Biochemist: One tyrosine stands out on this target, the only large aromatic side chain where the binder docks, on a surface otherwise rich in arginines and small or greasy residues. The target is a tetracycline repressor-like C-terminal domain-containing protein from a marine metagenome. What are we starting from?
Target sequence: MADIAASVGCSLRTLYDLAPSRDELVLTVIDRNLRRIGRRAISAVQPDLDPLAVIRSYLMAANLAVAATTPAFARDQAATPATHRLVTAHSDYLVAITRTLLDLAVERGDIAPTDTAAVARVVAGLGAMFALPENLETIDSTPKEAADAMVDVILRGLTTGA
Starting binder, 82 residues: MSEKQFFAIYQIELMLEEVEEVLKKTKDPEEREEAKALMKYLREILEELESGGEDGGDDDDPPELLRKAIKKFFKFMFKKAK

Structural biologist: That tyrosine is the target's Tyr93. Around it lie Ala96, Ile97 and Thr100, with arginines such as Arg35, Arg39 and Arg85 further out. The binder covers this surface with two of its helices, 1 and 3: helix 1 brings acids and aromatics, helix 3 mostly greasy side chains. Both the structures and the verdicts on binding here are computed, not measured in a laboratory. Each mutation is tried on the parent sequence, meaning the best design so far.

Biochemist: Trial 1 is in helix 1, tyrosine 10 to phenylalanine. The ring stays and the hydroxyl goes. What happens?

Structural biologist: The modelled interaction stays about as strong, so the parent sequence is kept. Tyr10 lies against the target's Asp31 and Arg35, while Phe10 rests on Leu34 and Arg35. The ring probably supplies most of what this position offers, since it finds a surface with or without the hydroxyl.

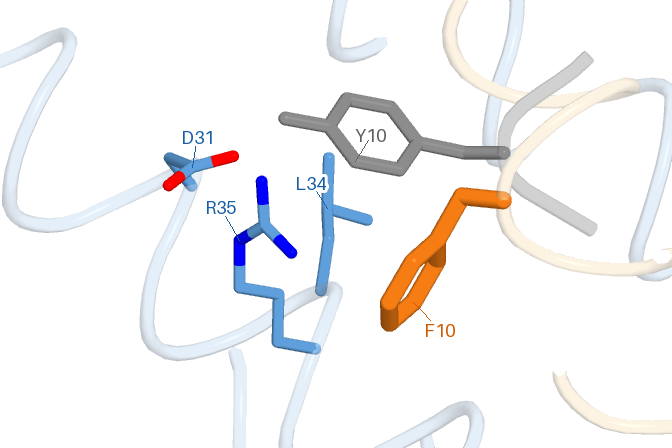
Tyrosine 10 to phenylalanine, with the old side chain in gray, the new one in orange and the target's Asp31, Leu34 and Arg35 in blue. Throughout, dashed lines are the polar contacts of just the one model drawn; some don't hold up in repeat predictions, and the text doesn't count them.

Biochemist: Trial 2 moves to helix 3: phenylalanine 73 to methionine, one greasy side chain for another.

Structural biologist: The modelled interaction gets weaker, and the mutation is dropped. Phe73 sits on the target's Ile42. The prediction doesn't settle on a placement for Met73, so its new contacts can't be read. Methionine is still hydrophobic but has no ring, and that may be what is missed.

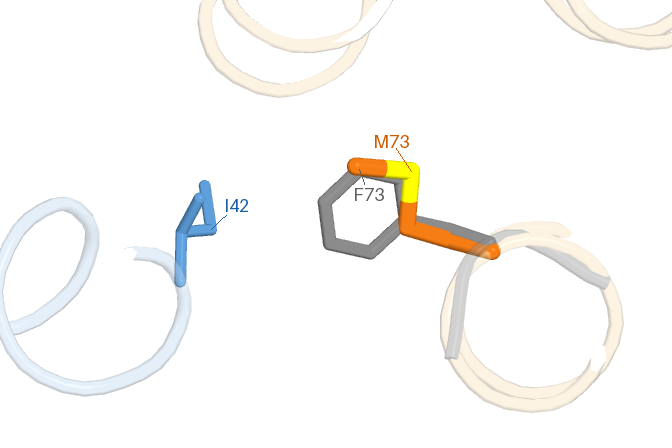
Phenylalanine 73 to methionine, laid onto the parent pose, beside the target's Ile42.

Biochemist: Trial 3 pairs two mutations in helix 3: lysine 71 to tyrosine and phenylalanine 78 to leucine.

Structural biologist: Together they leave the modelled interaction essentially unchanged, and the parent sequence stands. Lys71 only grazes the target's Thr100, whereas Tyr71 lies against Thr100 and Leu104. Phe78 covers Leu49, Asp50 and Pro51, but the smaller Leu78 keeps only Pro51, and the binder's Ala81 loses Pro47. Gains at one end may offset losses at the other, though the pair can't show that.

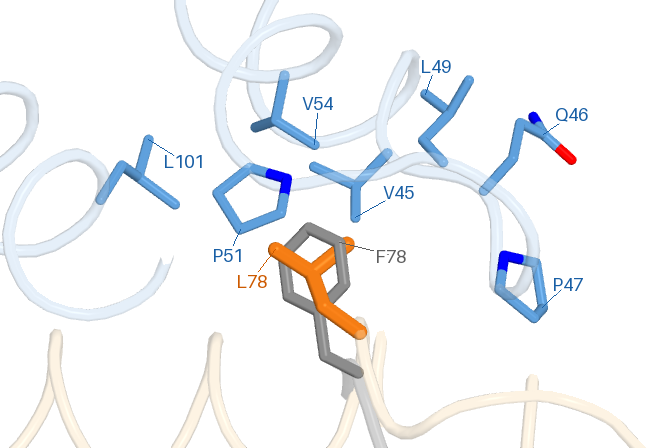
Phenylalanine 78 to leucine, with the target's Val45, Gln46, Pro47, Leu49, Pro51, Val54 and Leu101.

Biochemist: Trial 4 is also in helix 3, phenylalanine 74 to leucine. A bulky ring gives way to a smaller greasy side chain.

Structural biologist: The modelled interaction gets stronger, and Leu74 joins the parent sequence. Phe74 touches the target's Val45 and Leu101; Leu74 touches Thr100 and Leu101. The whole binder shifts. Phe6 now reaches Arg85, Phe7 reaches Thr88 and Tyr10 reaches Ala89, while Phe7 leaves His90, Leu66 leaves Tyr93 and Phe78 leaves Pro51. The smaller side chain may let the helices settle differently.

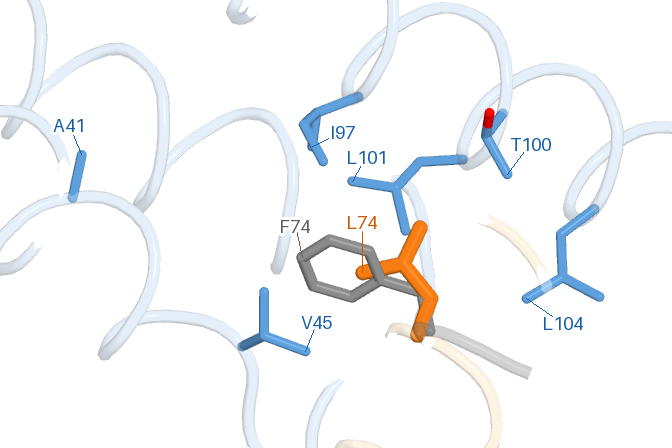
Phenylalanine 74 to leucine, with the target's Ala41, Val45, Ile97, Thr100, Leu101 and Leu104.

Biochemist: Since the binder has moved, trial 5 repeats tyrosine 10 to phenylalanine on the new parent sequence.

Structural biologist: There is no real change in the modelled interaction, and Tyr10 stays. It rests on the target's Arg35 and Ala89, and Phe10 on Leu34 and Arg35. The pose shifts as well: Glu3 gains Leu86, Phe6 swaps Arg85 for Asp31, and Phe7 swaps Thr88 for His90. The Gln11 side chain loses a hydrogen bond to the backbone of Ala89. An aromatic ring seems to be enough here, even as its neighbors rearrange.

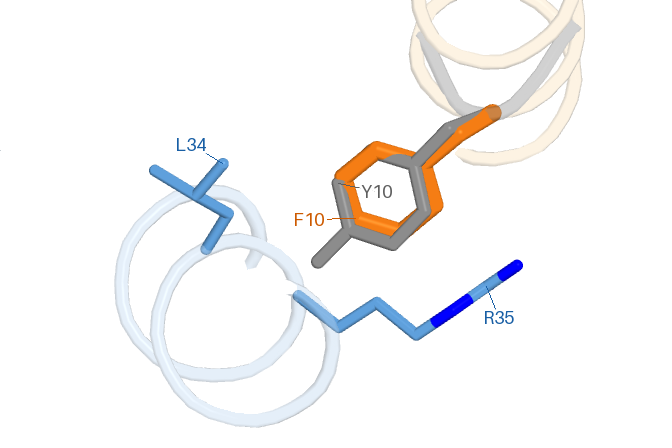
Tyrosine 10 to phenylalanine, with the old binder laid onto the new pose and the target's Leu34 and Arg35 drawn.

Biochemist: Trial 6 makes two changes in helix 1: phenylalanine 6 to glutamine and glutamine 11 to aspartate.

Structural biologist: The modelled interaction gets much weaker, so neither is carried forward. In the parent sequence, Phe6 lies on the target's Arg85, and Gln11 touches Tyr93 while its side chain hydrogen-bonds to the backbone of Ala89. Neither replacement has a placement clear enough to read. Asp11 would put a negative charge near the target's Asp92, a plausible source of repulsion, but this pair can't say which mutation does the damage.

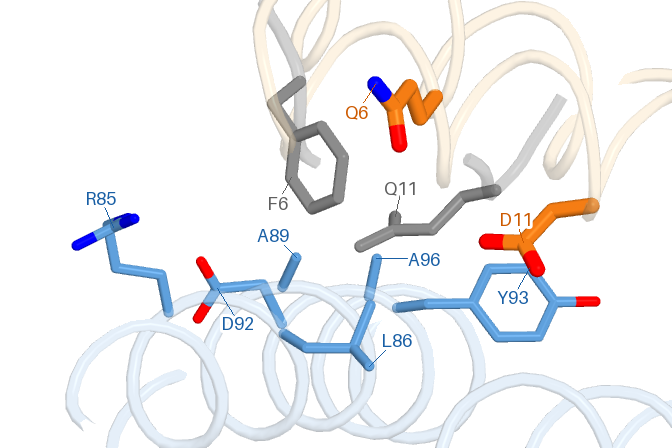
Glutamine 11 to aspartate and phenylalanine 6 to glutamine, with the target's Arg85, Leu86, Ala89, Asp92, Tyr93 and Ala96.

Biochemist: Trial 7 pairs lysine 71 to arginine with methionine 77 to leucine, both in helix 3. One keeps its positive charge, the other its greasy character.

Structural biologist: The modelled interaction gets much stronger, and both mutations enter the parent sequence. Lys71 has only a glancing contact with the target's Thr100, but Arg71 forms a salt bridge with Glu107. Met77 just brushes Pro47, while Leu77 sits against Ile42 and Val45. Phe73 also gains Ile97. The new charge pair and the added greasy contact could both help; their shares aren't separated.

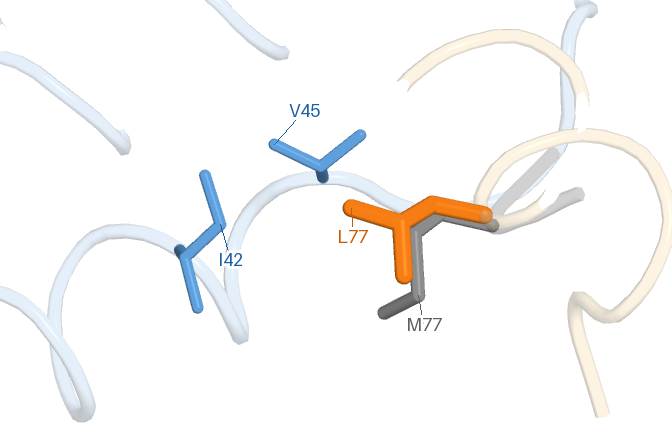
Methionine 77 to leucine, with the target's Ile42 and Val45.

Biochemist: Trial 8 goes back to helix 1: glutamate 18 to isoleucine, a charged side chain for a greasy one.

Structural biologist: The modelled interaction gets much weaker, and Glu18 is retained. Both side chains touch the target's Arg39 and Ile42, so lost contact at this position isn't the explanation. The likelier one is the loss of a negative charge beside Arg39. Elsewhere, Glu13 gains a salt bridge with Arg35, but Phe7 loses Asp92, Leu14 loses His90, and Tyr10 loses its hydrogen bond to His90.

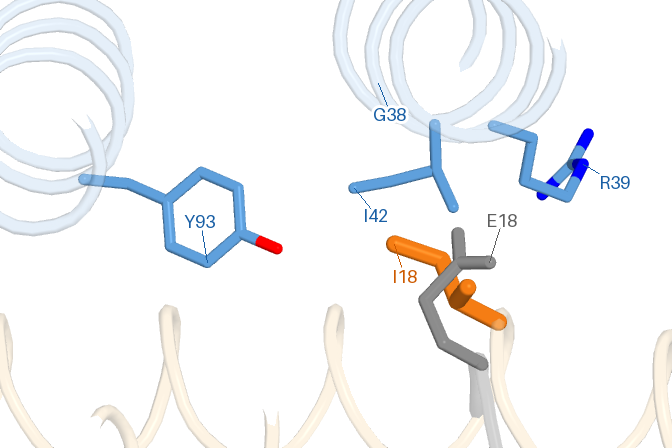
Glutamate 18 to isoleucine, with the target's Gly38, Arg39, Ile42 and Tyr93.

Biochemist: Trial 9 tests one of the new residues, leucine 77 to isoleucine. The two have the same atoms, branched differently.

Structural biologist: The modelled interaction gets weaker, so Leu77 remains. It rests firmly on the target's Ile42 and Val45, and Ile77 only skims them. As size and polarity match, the shape of the side chain is the probable reason.

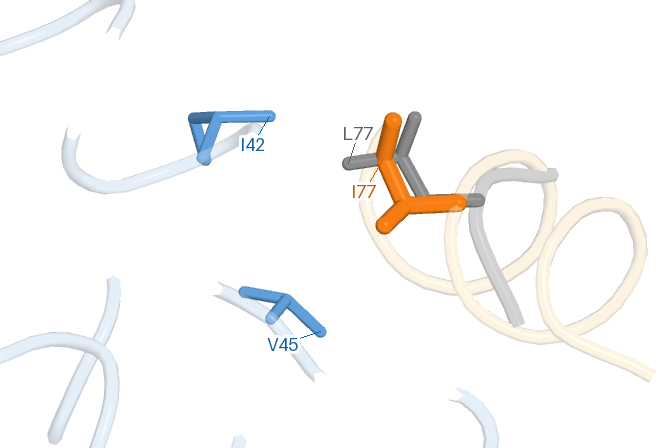
Leucine 77 to isoleucine, with the target's Ile42 and Val45.

Biochemist: Trial 10 joins the two helices: tyrosine 10 to phenylalanine and isoleucine 70 to alanine.

Structural biologist: This pair makes the modelled interaction much weaker, and the parent sequence is unchanged. Tyr10 hydrogen-bonds to the target's Asp31 and His90 and lies on Arg35, Leu86, Ala89 and His90; Phe10 keeps only Arg35. Ile70 covers Ala96, Ile97 and Thr100, and Ala70 keeps only Thr100. The pose shifts too, with Phe6 trading Arg85 for Arg35, and Phe7 trading Thr88 and Asp92 for Leu34 and Leu86. Phenylalanine 10 has been harmless alone on earlier parents, so the shortened side chain at 70 is the likelier cause, though not an isolated one.

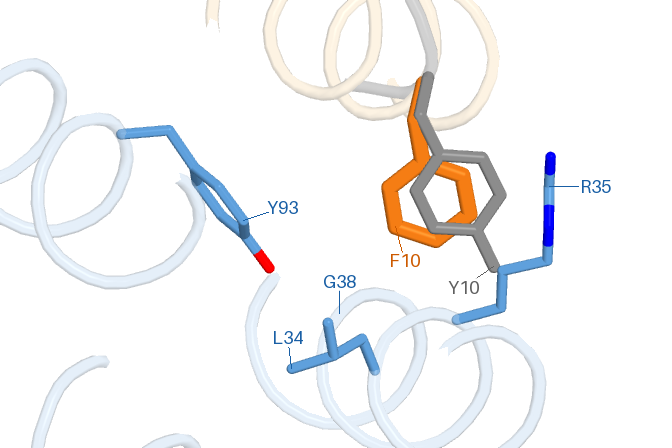
Tyrosine 10 to phenylalanine, with the old binder laid onto the new pose and the target's Leu34, Arg35, Gly38 and Tyr93 drawn.

Biochemist: Trial 11 stays in helix 3 with arginine 67 to isoleucine and phenylalanine 73 to asparagine.

Structural biologist: The modelled interaction gets much weaker, and both are rejected. Arg67 sits near the target's Arg99, a like charge, so removing it might look attractive. Phe73, though, covers Ile42 and Ile97, greasy residues that polar asparagine suits poorly. That may explain the drop, but neither new side chain is placed clearly, and the two effects can't be split.

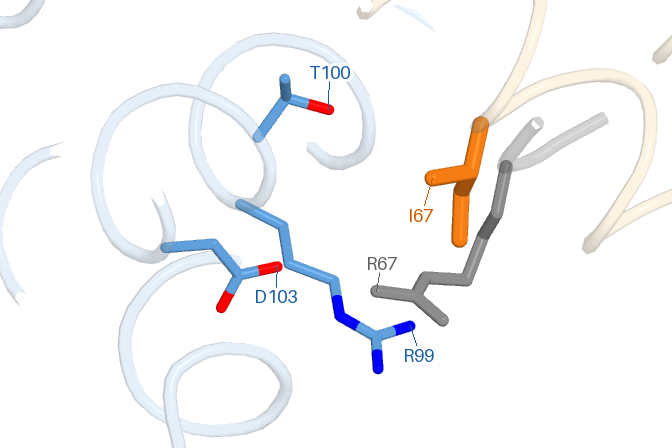
Arginine 67 to isoleucine, with the target's Arg99, Thr100 and Asp103.

Biochemist: Trial 12 reverses a charge in helix 1, glutamate 17 to lysine.

Structural biologist: The modelled interaction gets much weaker, and Glu17 stays. It forms a salt bridge with the target's Arg35. Lys17 has no readable placement, but a positive charge there would probably repel the arginine instead of pairing with it.

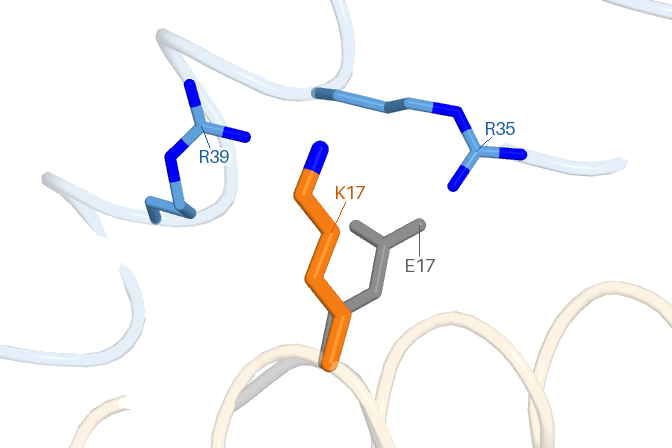
Glutamate 17 to lysine, laid onto the parent pose, with the target's Arg35 and Arg39.

Biochemist: Trial 13 revisits position 74 in helix 3, leucine 74 to asparagine. The size is similar, the polarity is not.

Structural biologist: The modelled interaction gets much weaker, so Leu74 is kept. It nestles among the target's Val45, Ile97, Thr100 and Leu101. The prediction gives Asn74 no dependable position. A polar amide is a poor match for such a largely greasy patch, which probably accounts for the loss.

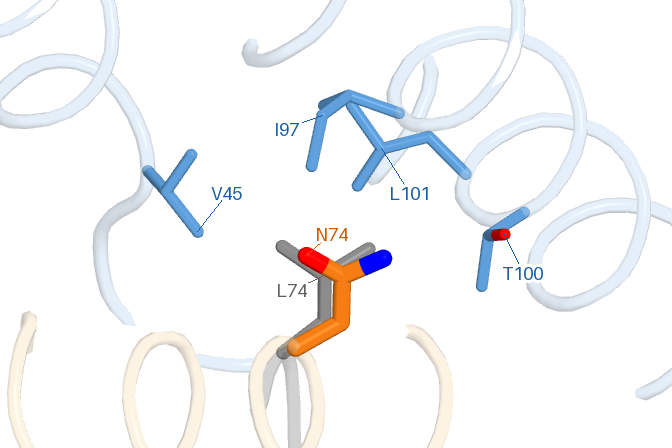
Leucine 74 to asparagine, laid onto the parent pose, with the target's Val45, Ile97, Thr100 and Leu101.

Biochemist: Trial 14 trims a greasy side chain near the start of helix 3, leucine 66 to valine.

Structural biologist: The modelled interaction gets stronger, and Val66 enters the parent sequence. Neither Leu66 nor Val66 holds a lasting contact with the target. Elsewhere, Gln11 gains a hydrogen bond to Asp92 and Phe73 loses Ile97. These contacts don't really explain the improvement.

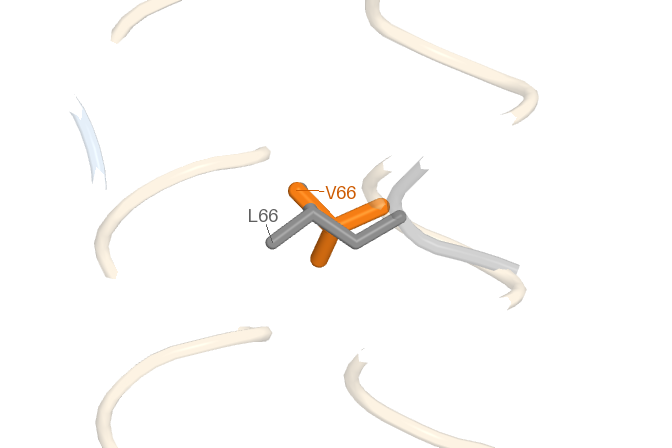
Leucine 66 to valine, with no target residue close enough to be drawn.

Biochemist: Trial 15 turns to the start of helix 1, glutamate 3 to leucine.

Structural biologist: The modelled interaction gets weaker, and Glu3 is kept. It only just meets the target's Arg85, while Leu3 lies fully against it. More contact, then, but no negative charge to face the arginine, which may be why it falls short. Leu74 also loses Val45.

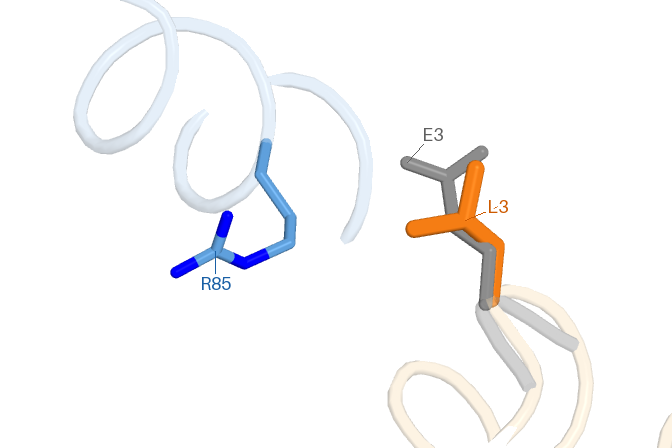
Glutamate 3 to leucine, with the target's Arg85.

Biochemist: Trial 16 changes position 70 by itself, isoleucine 70 to glycine.

Structural biologist: The modelled interaction gets much weaker, and Ile70 stays. It covers the target's Tyr93, Ala96, Ile97 and Thr100; Gly70 has no side chain and keeps a faint touch on Thr100. Phe7 gains Arg85, Glu17 gains contact with Arg35, and Gln11 trades its hydrogen bond to Asp92 for simple contact. None of that seems to make up for the emptied space.

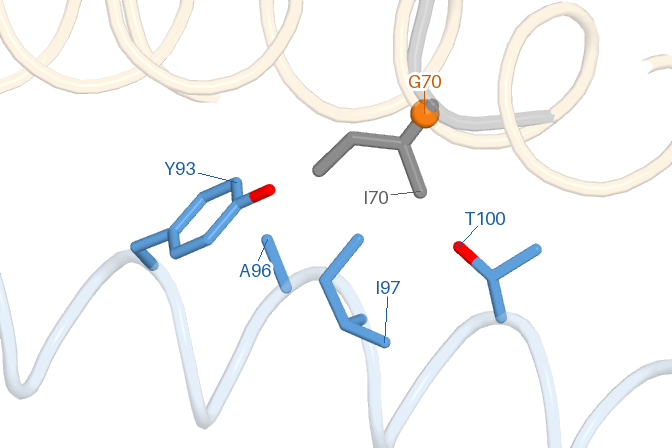
Isoleucine 70 to glycine, with the target's Tyr93, Ala96, Ile97 and Thr100.

Biochemist: Trial 17 puts tyrosine 10 to phenylalanine on the parent sequence that now carries Val66.

Structural biologist: The modelled interaction holds level, and Tyr10 remains. Its hydrogen bonds to the target's Asp31 and His90 disappear, as does its contact with Arg35, but Phe10 still covers Leu86, Ala89 and His90. Leu14 loses His90. The retained ring contacts probably matter more than the hydroxyl.

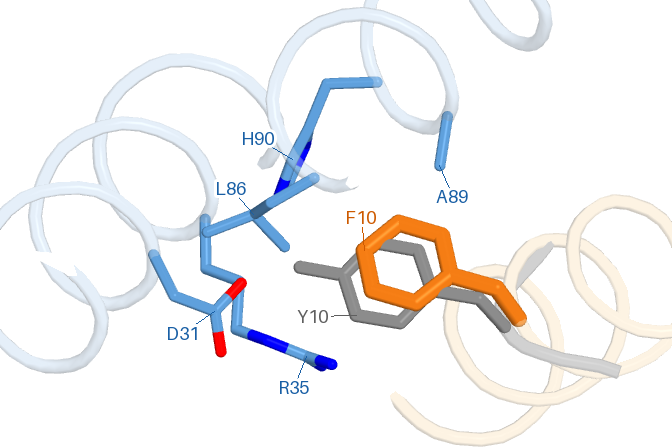
Tyrosine 10 to phenylalanine, with the target's Asp31, Arg35, Leu86, Ala89 and His90.

Biochemist: Trial 18 takes phenylalanine 6 to glutamine without any change at position 11.

Structural biologist: The modelled interaction is about as strong as before, so the parent sequence stays as it is. Phe6 rests on the target's Arg85, and Gln6 holds nothing lasting. Phe7 picks up Arg85, and Lys82 forms a salt bridge with Asp48, while Gln11 loses its hydrogen bond to Asp92. Those gains may cover the loss.

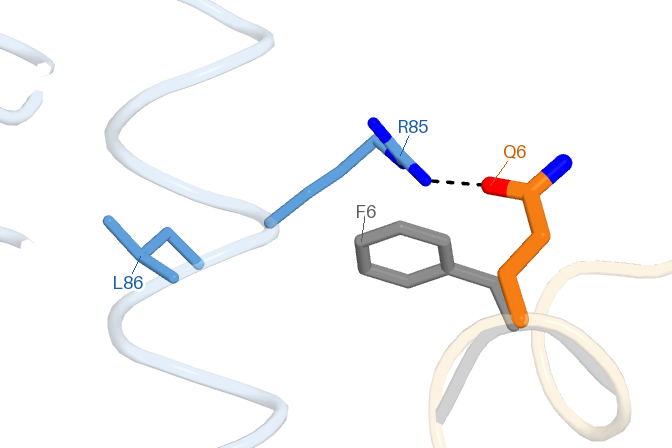
Phenylalanine 6 to glutamine, with the target's Arg85 and Leu86.

Biochemist: Which design comes out best overall?

Structural biologist: The parent sequence set in trial 14. It differs from the start by valine 66, arginine 71, leucine 74 and leucine 77, and its modelled interaction is much stronger than the starting design's.
Best design: MSEKQFFAIYQIELMLEEVEEVLKKTKDPEEREEAKALMKYLREILEELESGGEDGGDDDDPPELVRKAIRKFLKFLFKKAK

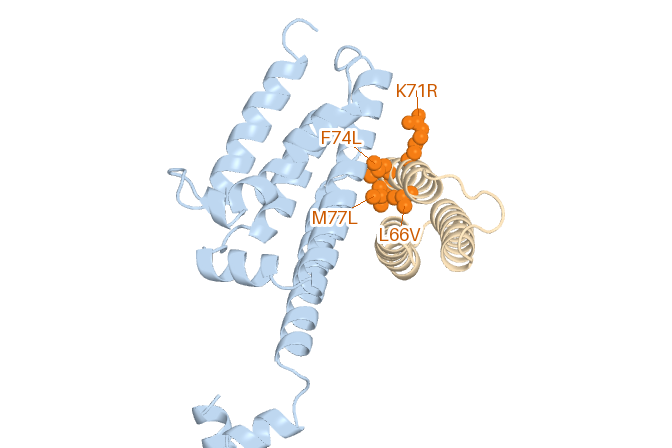
The whole complex, with the target in pale blue, the binder in pale orange and the side chains that differ from the start as orange spheres.

Biochemist: So what does this target want from a binder?

Structural biologist: The predictions favor a greasy ridge on helix 3. Position 70 needs a side chain with bulk, because isoleucine fills the space over Tyr93, Ala96, Ile97 and Thr100 and glycine leaves it empty. Position 74 favors leucine over both phenylalanine and asparagine. Position 77 favors leucine over isoleucine against Ile42 and Val45; its advantage over methionine was seen only alongside arginine 71. Position 73 favors phenylalanine over methionine.

Biochemist: And the charges?

Structural biologist: Helix 1 should keep its acids facing the target's arginines: Glu17 at Arg35, Glu18 at Arg39 and, with a smaller effect, Glu3 at Arg85. Avoid a positive charge at 17 or a greasy replacement at 18. On helix 3, arginine 71 can pair with Glu107, though its own share of the gain is unproven.

Biochemist: Where is there freedom, and where is there doubt?

Structural biologist: Position 10 accepts tyrosine or phenylalanine, and position 6 tolerates glutamine. That makes aspartate 11 the main suspect in trial 6, although the later test used a different parent sequence, so keeping glutamine 11 is the cautious choice. Arginine 67 was never tested alone. Valine 66 is favored for reasons the contacts don't show.